Substitutions in an antibody Fv modelled against a putative monooxygenase

The target, a putative monooxygenase from Pseudomonadota, or possibly one domain of it: MPKPHTVIVVLEARAGKEQALASGLKAVVKPSRSEDTCLEYRLHQNSDNPTQFVLYEQWESREKYQEQFTKLIL

The starting antibody Fv: VH: QVQLVESGGGLIQPGGSLRLSCAASGFTLSWRAMSWVRQAPGKGLEWVSVITKDGNIYYADSVKGRFTISRDNSKNTLYLQMNSLRAEDTAVYYCARTIYDSPTFKYWGQGTLVTVSS VL: QSALTQPPSASGSPGQSVTISCTGTSSNNIGDRPVSWYQQHPGKAPKLMIYEDDYRASGVPDRFSGSKSGNTASLTVSGLQAEDEADYYCSSSDDNGDSAVFGGGTKLTVL

Predicted structure:
Amino acid sequence: MPKPHTVIVVLEARAGKEQALASGLKAVVKPSRSEDTCLEYRLHQNSDNPTQFVLYEQWESREKYQEQFTKLIL
Amino acid sequence: QVQLVESGGGLIQPGGSLRLSCAASGFTLSWRAMSWVRQAPGKGLEWVSVITKDGNIYYADSVKGRFTISRDNSKNTLYLQMNSLRAEDTAVYYCARTIYDSPTFKYWGQGTLVTVSS
Amino acid sequence: QSALTQPPSASGSPGQSVTISCTGTSSNNIGDRPVSWYQQHPGKAPKLMIYEDDYRASGVPDRFSGSKSGNTASLTVSGLQAEDEADYYCSSSDDNGDSAVFGGGTKLTVL
């Protein structure tokens, strides 16, 4: 039985760049959620340390995640 | 490609029972929230029920206690068991798949007509 | 009594713009909830046009736009075409976030 592919991305902004990173990450949330193969896509920021961000993602397969990632870097 | 096909509609007397089916293809049904939405002839859309990917189930007040949503993951099929049918249940019944975590319905079937009349 | 209030009808001439409103109640406030818009032609299933207040669904022309301010969402159709004549429904979530509520619908006529 196939199971979803989970991805956890941990990011840290340089000091003073927290808002720039947050804005860039927020801009991809809704487009990523609209992809047919996306099951979960959530952005978290550490309220005690706003330089720390986590993306929690689930996709229908590893192959579908890799296809989406390739589209983003091209 | 995502496809939803409803079946099982027909003419039934008040107090009767009917089971609707929605065959899904192009995605794994149990990974998505799935809803039934109905539309009485000449009227607006009315949400009926949802089963979430975690198996939580909600119903509109108008159908609670009479309708049961379920799914068979081995058949990739959603069901609506309708008991104690009333004239006001007369409608086209759609199954619909949400996108992401809100009740936003990107994919709809063609609908199946249920007519409850003496 | 729909949880969301829409005007029952709206109209415009080809090339004009029309805005359709969708208002929640105090108990069904939509300010913090995502609003979607559906187009339905006679005899057809609804089609998702706008989601998350202002995002166009794939394949929807950019003359359809959504917005929300406070407890009122709006669908604007600019450059009206004959094919835009249809029923339009807004939708949002209820308290649990998994159940939907719909507006009563607006019949858009293109004159």

Antibody residues carry H: or L: for the heavy or light chain, and target residues have no prefix. Numbering is sequential along each chain. All structures and outcomes here are computed, and none is measured.

The site spans a helix bearing Lys30, Arg33 and Ser34, a loop around Asp36, a strand with Leu39 and Glu40, and loop residues Pro2 to Pro4 and Glu60. At the start, the light chain meets the helix, while the heavy chain covers the loops and strand and reaches Arg33. Each round makes one substitution in the incumbent, the best design so far.

Round 1 tries L:Ala57Leu in CDR-L2, where alanine has no steady target contact. It comes out ahead in the prediction and is carried forward. Leucine makes no steady contact either, but Lys30 gains a salt bridge from L:Asp54 and a hydrogen bond from the L:Glu52 backbone, and L:Tyr55 reaches Ser34. The benefit is probably indirect, through how the loop sits.

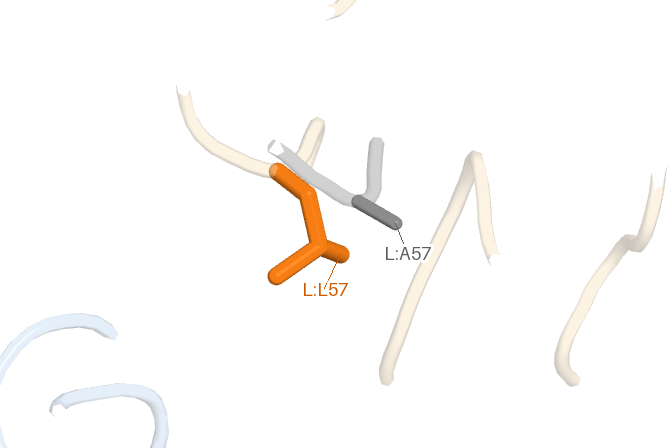
L:Ala57Leu, with the old side chain gray and the new one orange; target residues, blue in close-ups, are too distant to appear. The close-ups each come from a single predicted structure, whose polar contacts are dashed; a bond that most other predictions lack is treated as absent in the text.

Round 2, L:Tyr55Lys, replaces a CDR-L2 ring lying against Lys30, Pro31 and Ser34. Predicted binding is reduced. The lysine cannot be placed with confidence, so any explanation is tentative: it gives up a flat packing surface and may bring positive charge near Lys30.

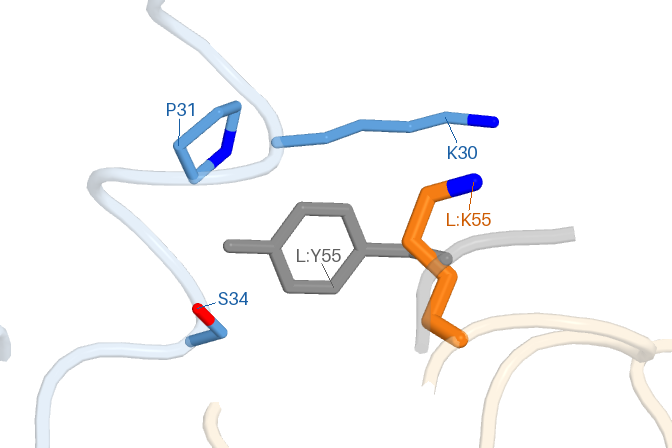
L:Tyr55Lys beside target Lys30, Pro31 and Ser34.

Round 3 changes the same helix-facing tyrosine with L:Tyr55Phe. The prediction is about level, and tyrosine stays. Phenylalanine keeps the packing against Lys30, Pro31 and Ser34, suggesting that the ring matters more than its hydroxyl.

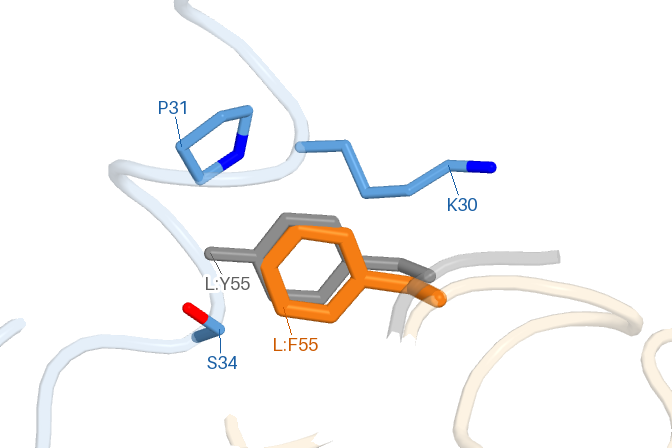
L:Tyr55Phe with target Lys30, Pro31 and Ser34.

Round 4 makes H:Tyr107Leu in CDR-H3, where tyrosine rests against Asp36 and hydrogen-bonds to it. Predicted binding is essentially unchanged. Leucine has no steady contact, and H:Tyr100 loses Cys38 and Tyr41. However, H:Val2 now touches Asp36 and H:Thr28 hydrogen-bonds to Glu60, which may compensate.

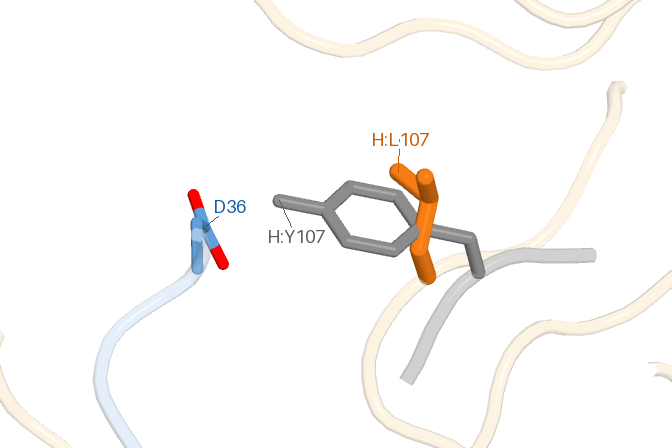
H:Tyr107Leu near target Asp36.

Round 5 tests H:Trp31Tyr in CDR-H1, whose tryptophan spreads over Pro2, Lys3, Pro4, Leu39 and Glu60. The result is a predicted loss. Tyrosine keeps Pro4 and Leu39 and hydrogen-bonds to the Pro2 backbone, but leaves Lys3 and Glu60. The smaller ring probably covers this patch less well.

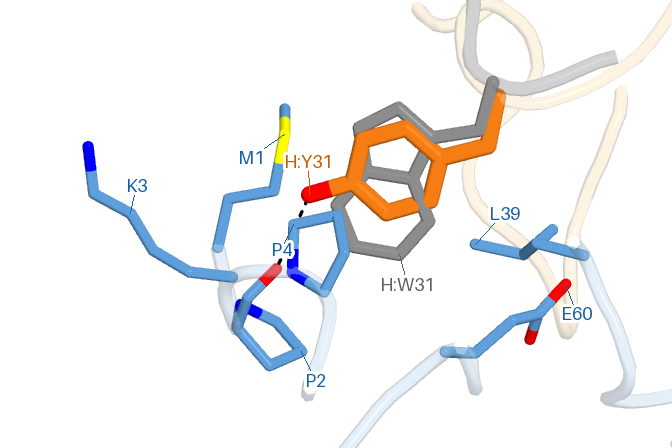
H:Trp31Tyr among target Met1 to Pro4, Leu39 and Glu60.

Round 6, H:Tyr100Gly, removes a CDR-H3 side chain that lies along Arg33 and Cys38 to Tyr41, hydrogen-bonding to Arg33 and the Tyr41 backbone. The prediction hardly moves. Glycine only grazes Arg33, which gains a salt bridge from L:Glu52. Either that offsets the loss, or tyrosine contributes less than its contacts suggest.

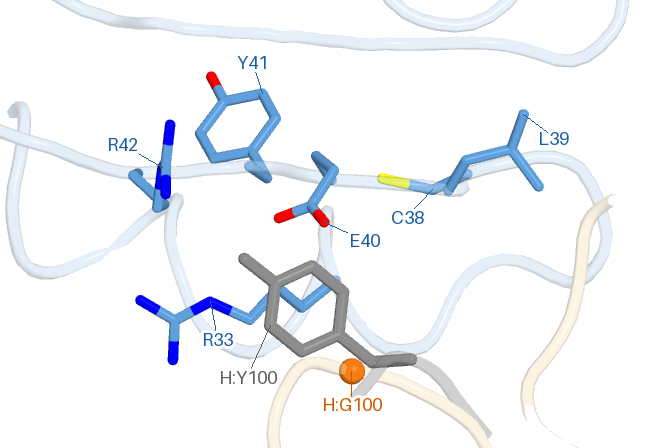
H:Tyr100Gly with target Arg33 and Cys38 to Arg42.

Round 7 tries L:Ile30Leu at a CDR-L1 position with no lasting target contact. There is no clear predicted gain or loss. Leucine also stays off the target, as might be expected of a conservative swap outside the interface.

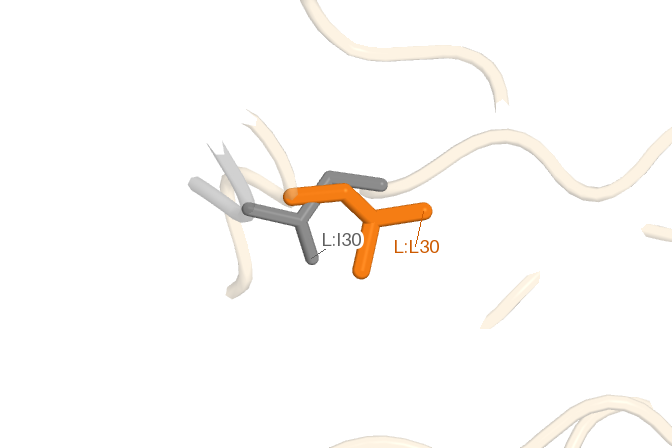
L:Ile30Leu, with no target residue near enough to draw.

Round 8 makes L:Asp54Asn in CDR-L2, where aspartate forms a salt bridge with Lys30. It comes out behind in the prediction. Asparagine holds no steady contact, L:Glu52 trades its backbone hydrogen bond to Lys30 for a salt bridge, and H:Tyr100 loses some packing. Since the shape is similar, the missing negative charge is the likely cause.

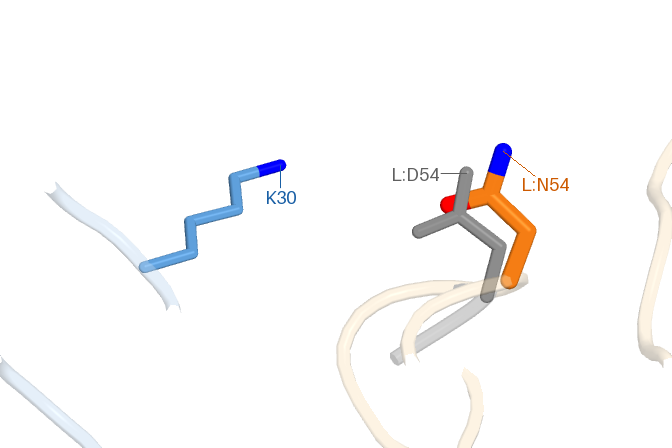
L:Asp54Asn near target Lys30.

Round 9, H:Trp31Asp, returns to the tryptophan covering Pro2 to Pro4, Leu39 and Glu60. Predicted binding is reduced. Aspartate touches only Leu39, and H:Asp101 now sits near the like-charged Glu40. Lost packing probably dominates, and an acid may also be unwelcome near Glu60.

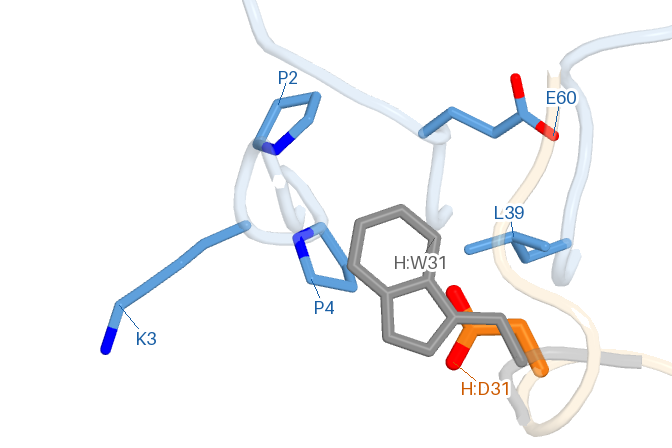
H:Trp31Asp with target Pro2 to Pro4, Leu39 and Glu60.

Round 10 tests H:Ile99Leu in CDR-H3, where isoleucine touches Ser34. The variant roughly ties with the incumbent in the prediction. Leucine touches Ser34 too, and L:Tyr51 reaches Arg33. The two isomers seem to do much the same job.

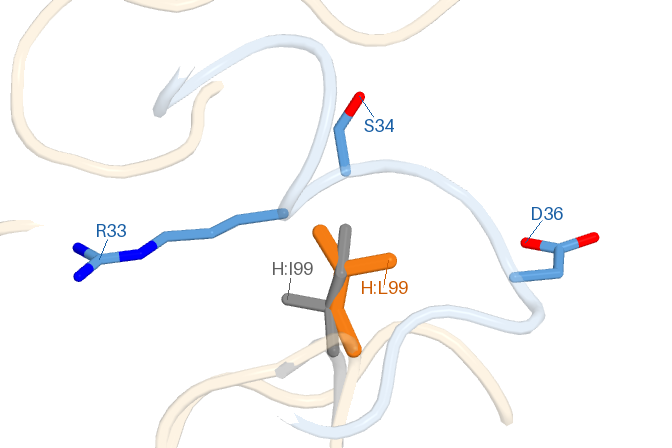
H:Ile99Leu beside target Arg33, Ser34 and Asp36.

Round 11, L:Tyr55Trp, enlarges the ring that rests on Lys30, Pro31 and Ser34. Predicted binding is about the same. Tryptophan lies against Lys30 and Pro31 and hydrogen-bonds to Ser34. Taken with phenylalanine and lysine, this suggests that an aromatic face is useful here and its size matters little.

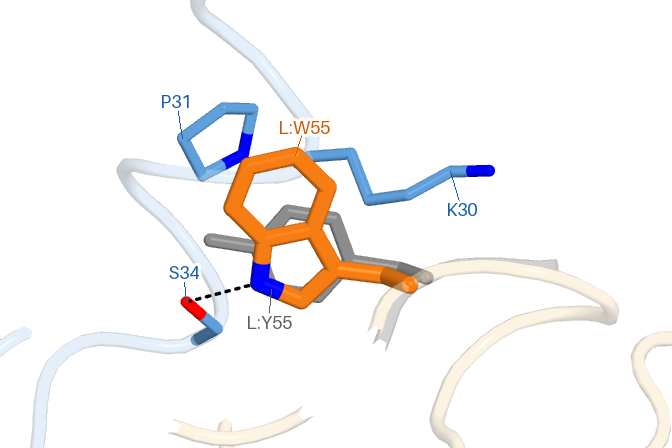
L:Tyr55Trp against target Lys30, Pro31 and Ser34.

Round 12 makes H:Tyr100Asn, replacing the ring along Arg33 and Cys38 to Tyr41. The prediction stays about even. Asparagine touches Arg33 and Glu40 and hydrogen-bonds to the Leu39 and Tyr41 backbones. Any benefit may be cancelled as H:Asp101 approaches Glu40 and L:Tyr55 leaves Ser34.

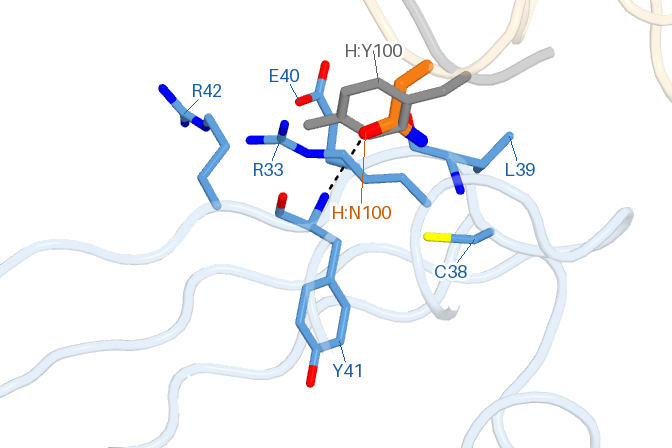
H:Tyr100Asn along target Arg33 and Cys38 to Arg42.

Round 13, L:Asp54Arg, reverses the charge paired with Lys30. This gives a predicted loss. Arginine finds no steady partner, and L:Glu52 and H:Tyr100 change contacts as in round 8. Both substitutions at this position point to the value of an acid near Lys30.

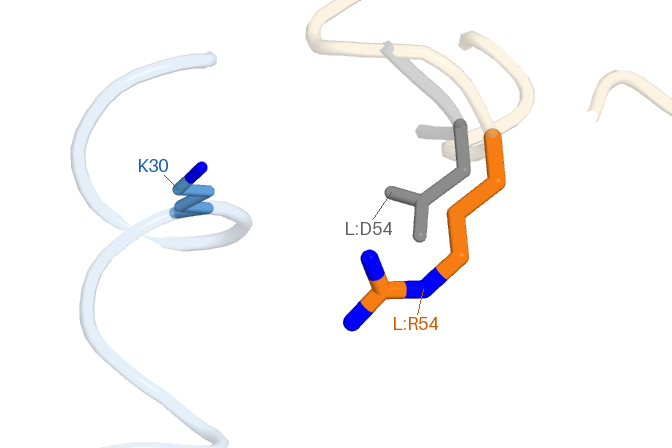
L:Asp54Arg near target Lys30.

Round 14 tries H:Tyr107Trp, where tyrosine packs against and hydrogen-bonds to Asp36. Predicted binding is improved, and the substitution joins L:Ala57Leu in the incumbent. Tryptophan keeps those interactions and extends over Ser34 and Glu35. H:Val2 engages Asp36 and the H:Thr28 backbone bonds to Glu60, while H:Tyr100 loses Cys38 and Tyr41. Similar shifts accompany leucine without a gain, so the indole's wider coverage, with the Asp36 bond intact, is the likelier reason.

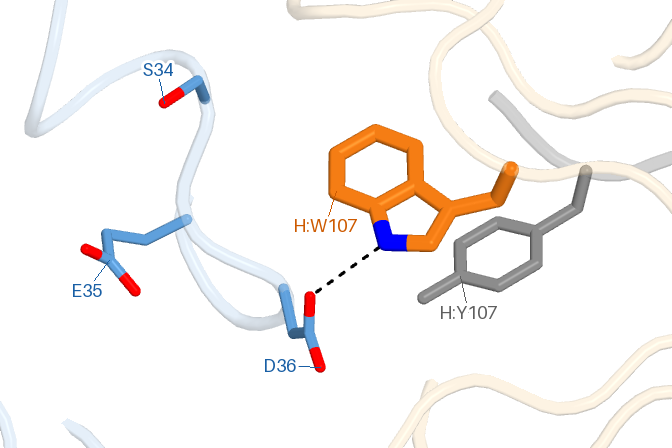
H:Tyr107Trp with target Ser34, Glu35 and Asp36.

Round 15 tests H:Tyr100Trp, where tyrosine now touches Arg33 and Glu40 and hydrogen-bonds to the latter. Predicted binding is effectively unchanged, so the incumbent stands. Tryptophan preserves these contacts and reaches Arg42, but the extra ring area apparently adds little.

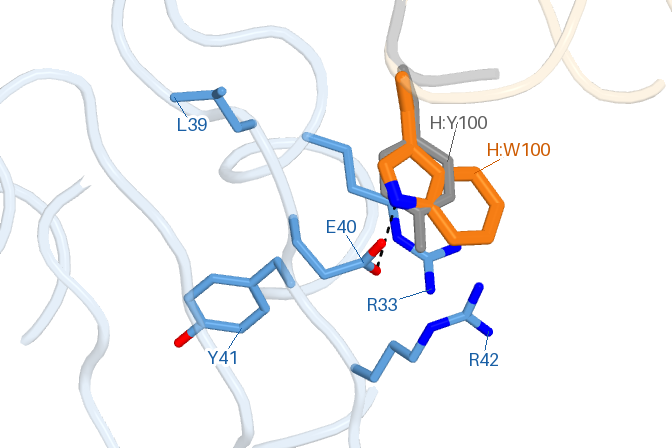
H:Tyr100Trp beside target Arg33 and Leu39 to Arg42.

Round 16 makes H:Arg32Leu in CDR-H1. Arginine forms a salt bridge with Glu60, hydrogen-bonds to the Asp36 and Cys38 backbones and leans on Leu39. The variant falls behind in the prediction. Leucine retains only the Leu39 contact, and new light-chain salt bridges to Lys30 and Arg33 do not make up the difference. Arginine's charged, hydrogen-bonding tip is probably what is missed.

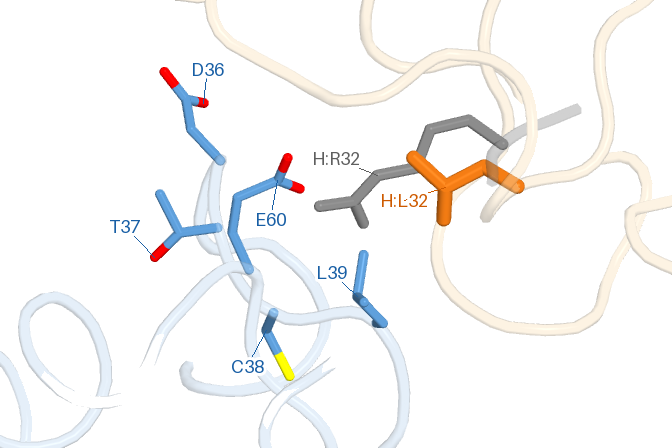
H:Arg32Leu among target Asp36 to Leu39 and Glu60.

Round 17, H:Trp31Arg, replaces the indole now resting on Lys3, Pro4, Leu39 and Glu60. A predicted loss follows. Arginine touches Pro4 and Leu39, hydrogen-bonds to the Pro2 and Glu60 backbones and forms a salt bridge with Glu60. As with tyrosine, added polar contacts seem a poor exchange for a broad ring.

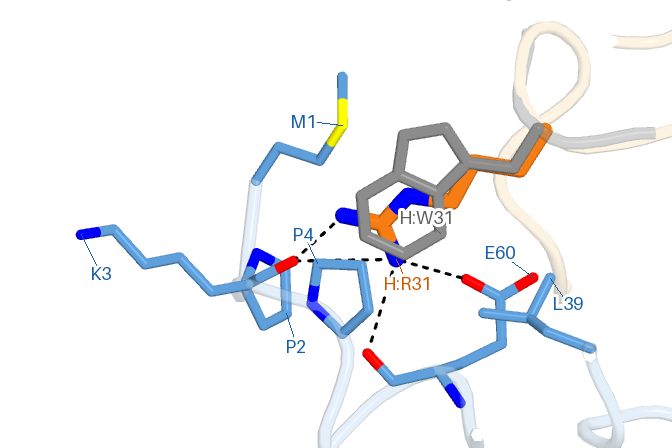
H:Trp31Arg with target Met1 to Pro4, Leu39 and Glu60.

Round 18 tries H:Tyr100Met, replacing the tyrosine that contacts Arg33 and Glu40. It brings a predicted gain and is kept. Methionine gives up the Glu40 hydrogen bond but packs against Arg33, Cys38, Leu39 and Glu40, while H:Ile99 reaches Arg33. A flexible nonpolar chain may follow this surface better than rigid rings, while supplying packing that glycine and asparagine cannot, though those two are tested only on the earlier incumbent.

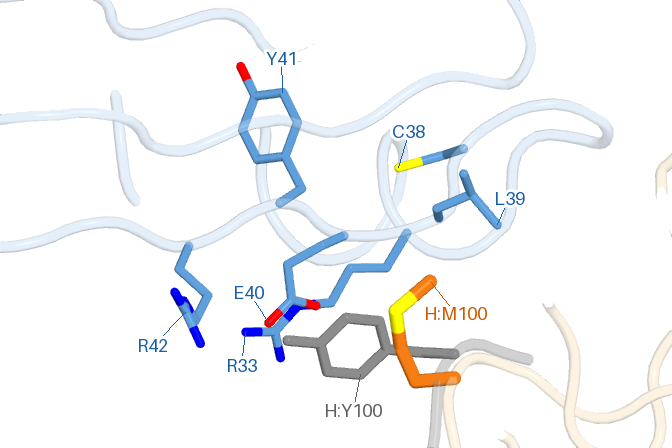
H:Tyr100Met along target Arg33 and Cys38 to Arg42.

The best design overall carries L:Ala57Leu, H:Tyr107Trp and H:Tyr100Met. It comes out far ahead of the start in the prediction, and its interface is modelled with moderate confidence.

Its sequence: VH: QVQLVESGGGLIQPGGSLRLSCAASGFTLSWRAMSWVRQAPGKGLEWVSVITKDGNIYYADSVKGRFTISRDNSKNTLYLQMNSLRAEDTAVYYCARTIMDSPTFKWWGQGTLVTVSS VL: QSALTQPPSASGSPGQSVTISCTGTSSNNIGDRPVSWYQQHPGKAPKLMIYEDDYRLSGVPDRFSGSKSGNTASLTVSGLQAEDEADYYCSSSDDNGDSAVFGGGTKLTVL

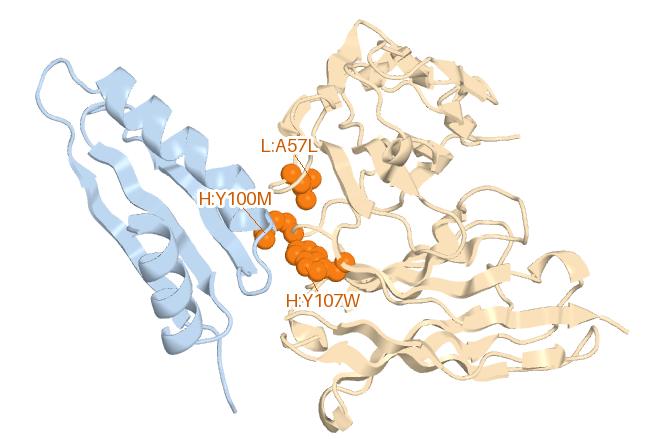
The final complex, with the target pale blue, the antibody pale orange and the side chains that differ from the start as orange spheres.

Against this target, the predictions favor broad heavy-chain packing with a well-placed positive charge. Tryptophan at H:31 covers Pro2 to Pro4 and Leu39, and arginine at H:32 pairs with Glu60 and bonds to the Cys38 backbone. Tryptophan at H:107 covers Ser34 and Asp36 while hydrogen-bonding to the acid. H:100 tolerates very different residues, but methionine fares best of those tried.

On the light chain, they favor an aromatic ring at L:55 against Lys30 and Pro31, leucine at L:57 as apparent indirect support, and acidic residues near Lys30. Aspartate is preferred at L:54, although L:Glu52 holds that salt bridge in the final model. The changes to avoid are smaller or charged residues at H:31, leucine in place of H:Arg32, lysine at L:55, and neutralizing or reversing L:Asp54.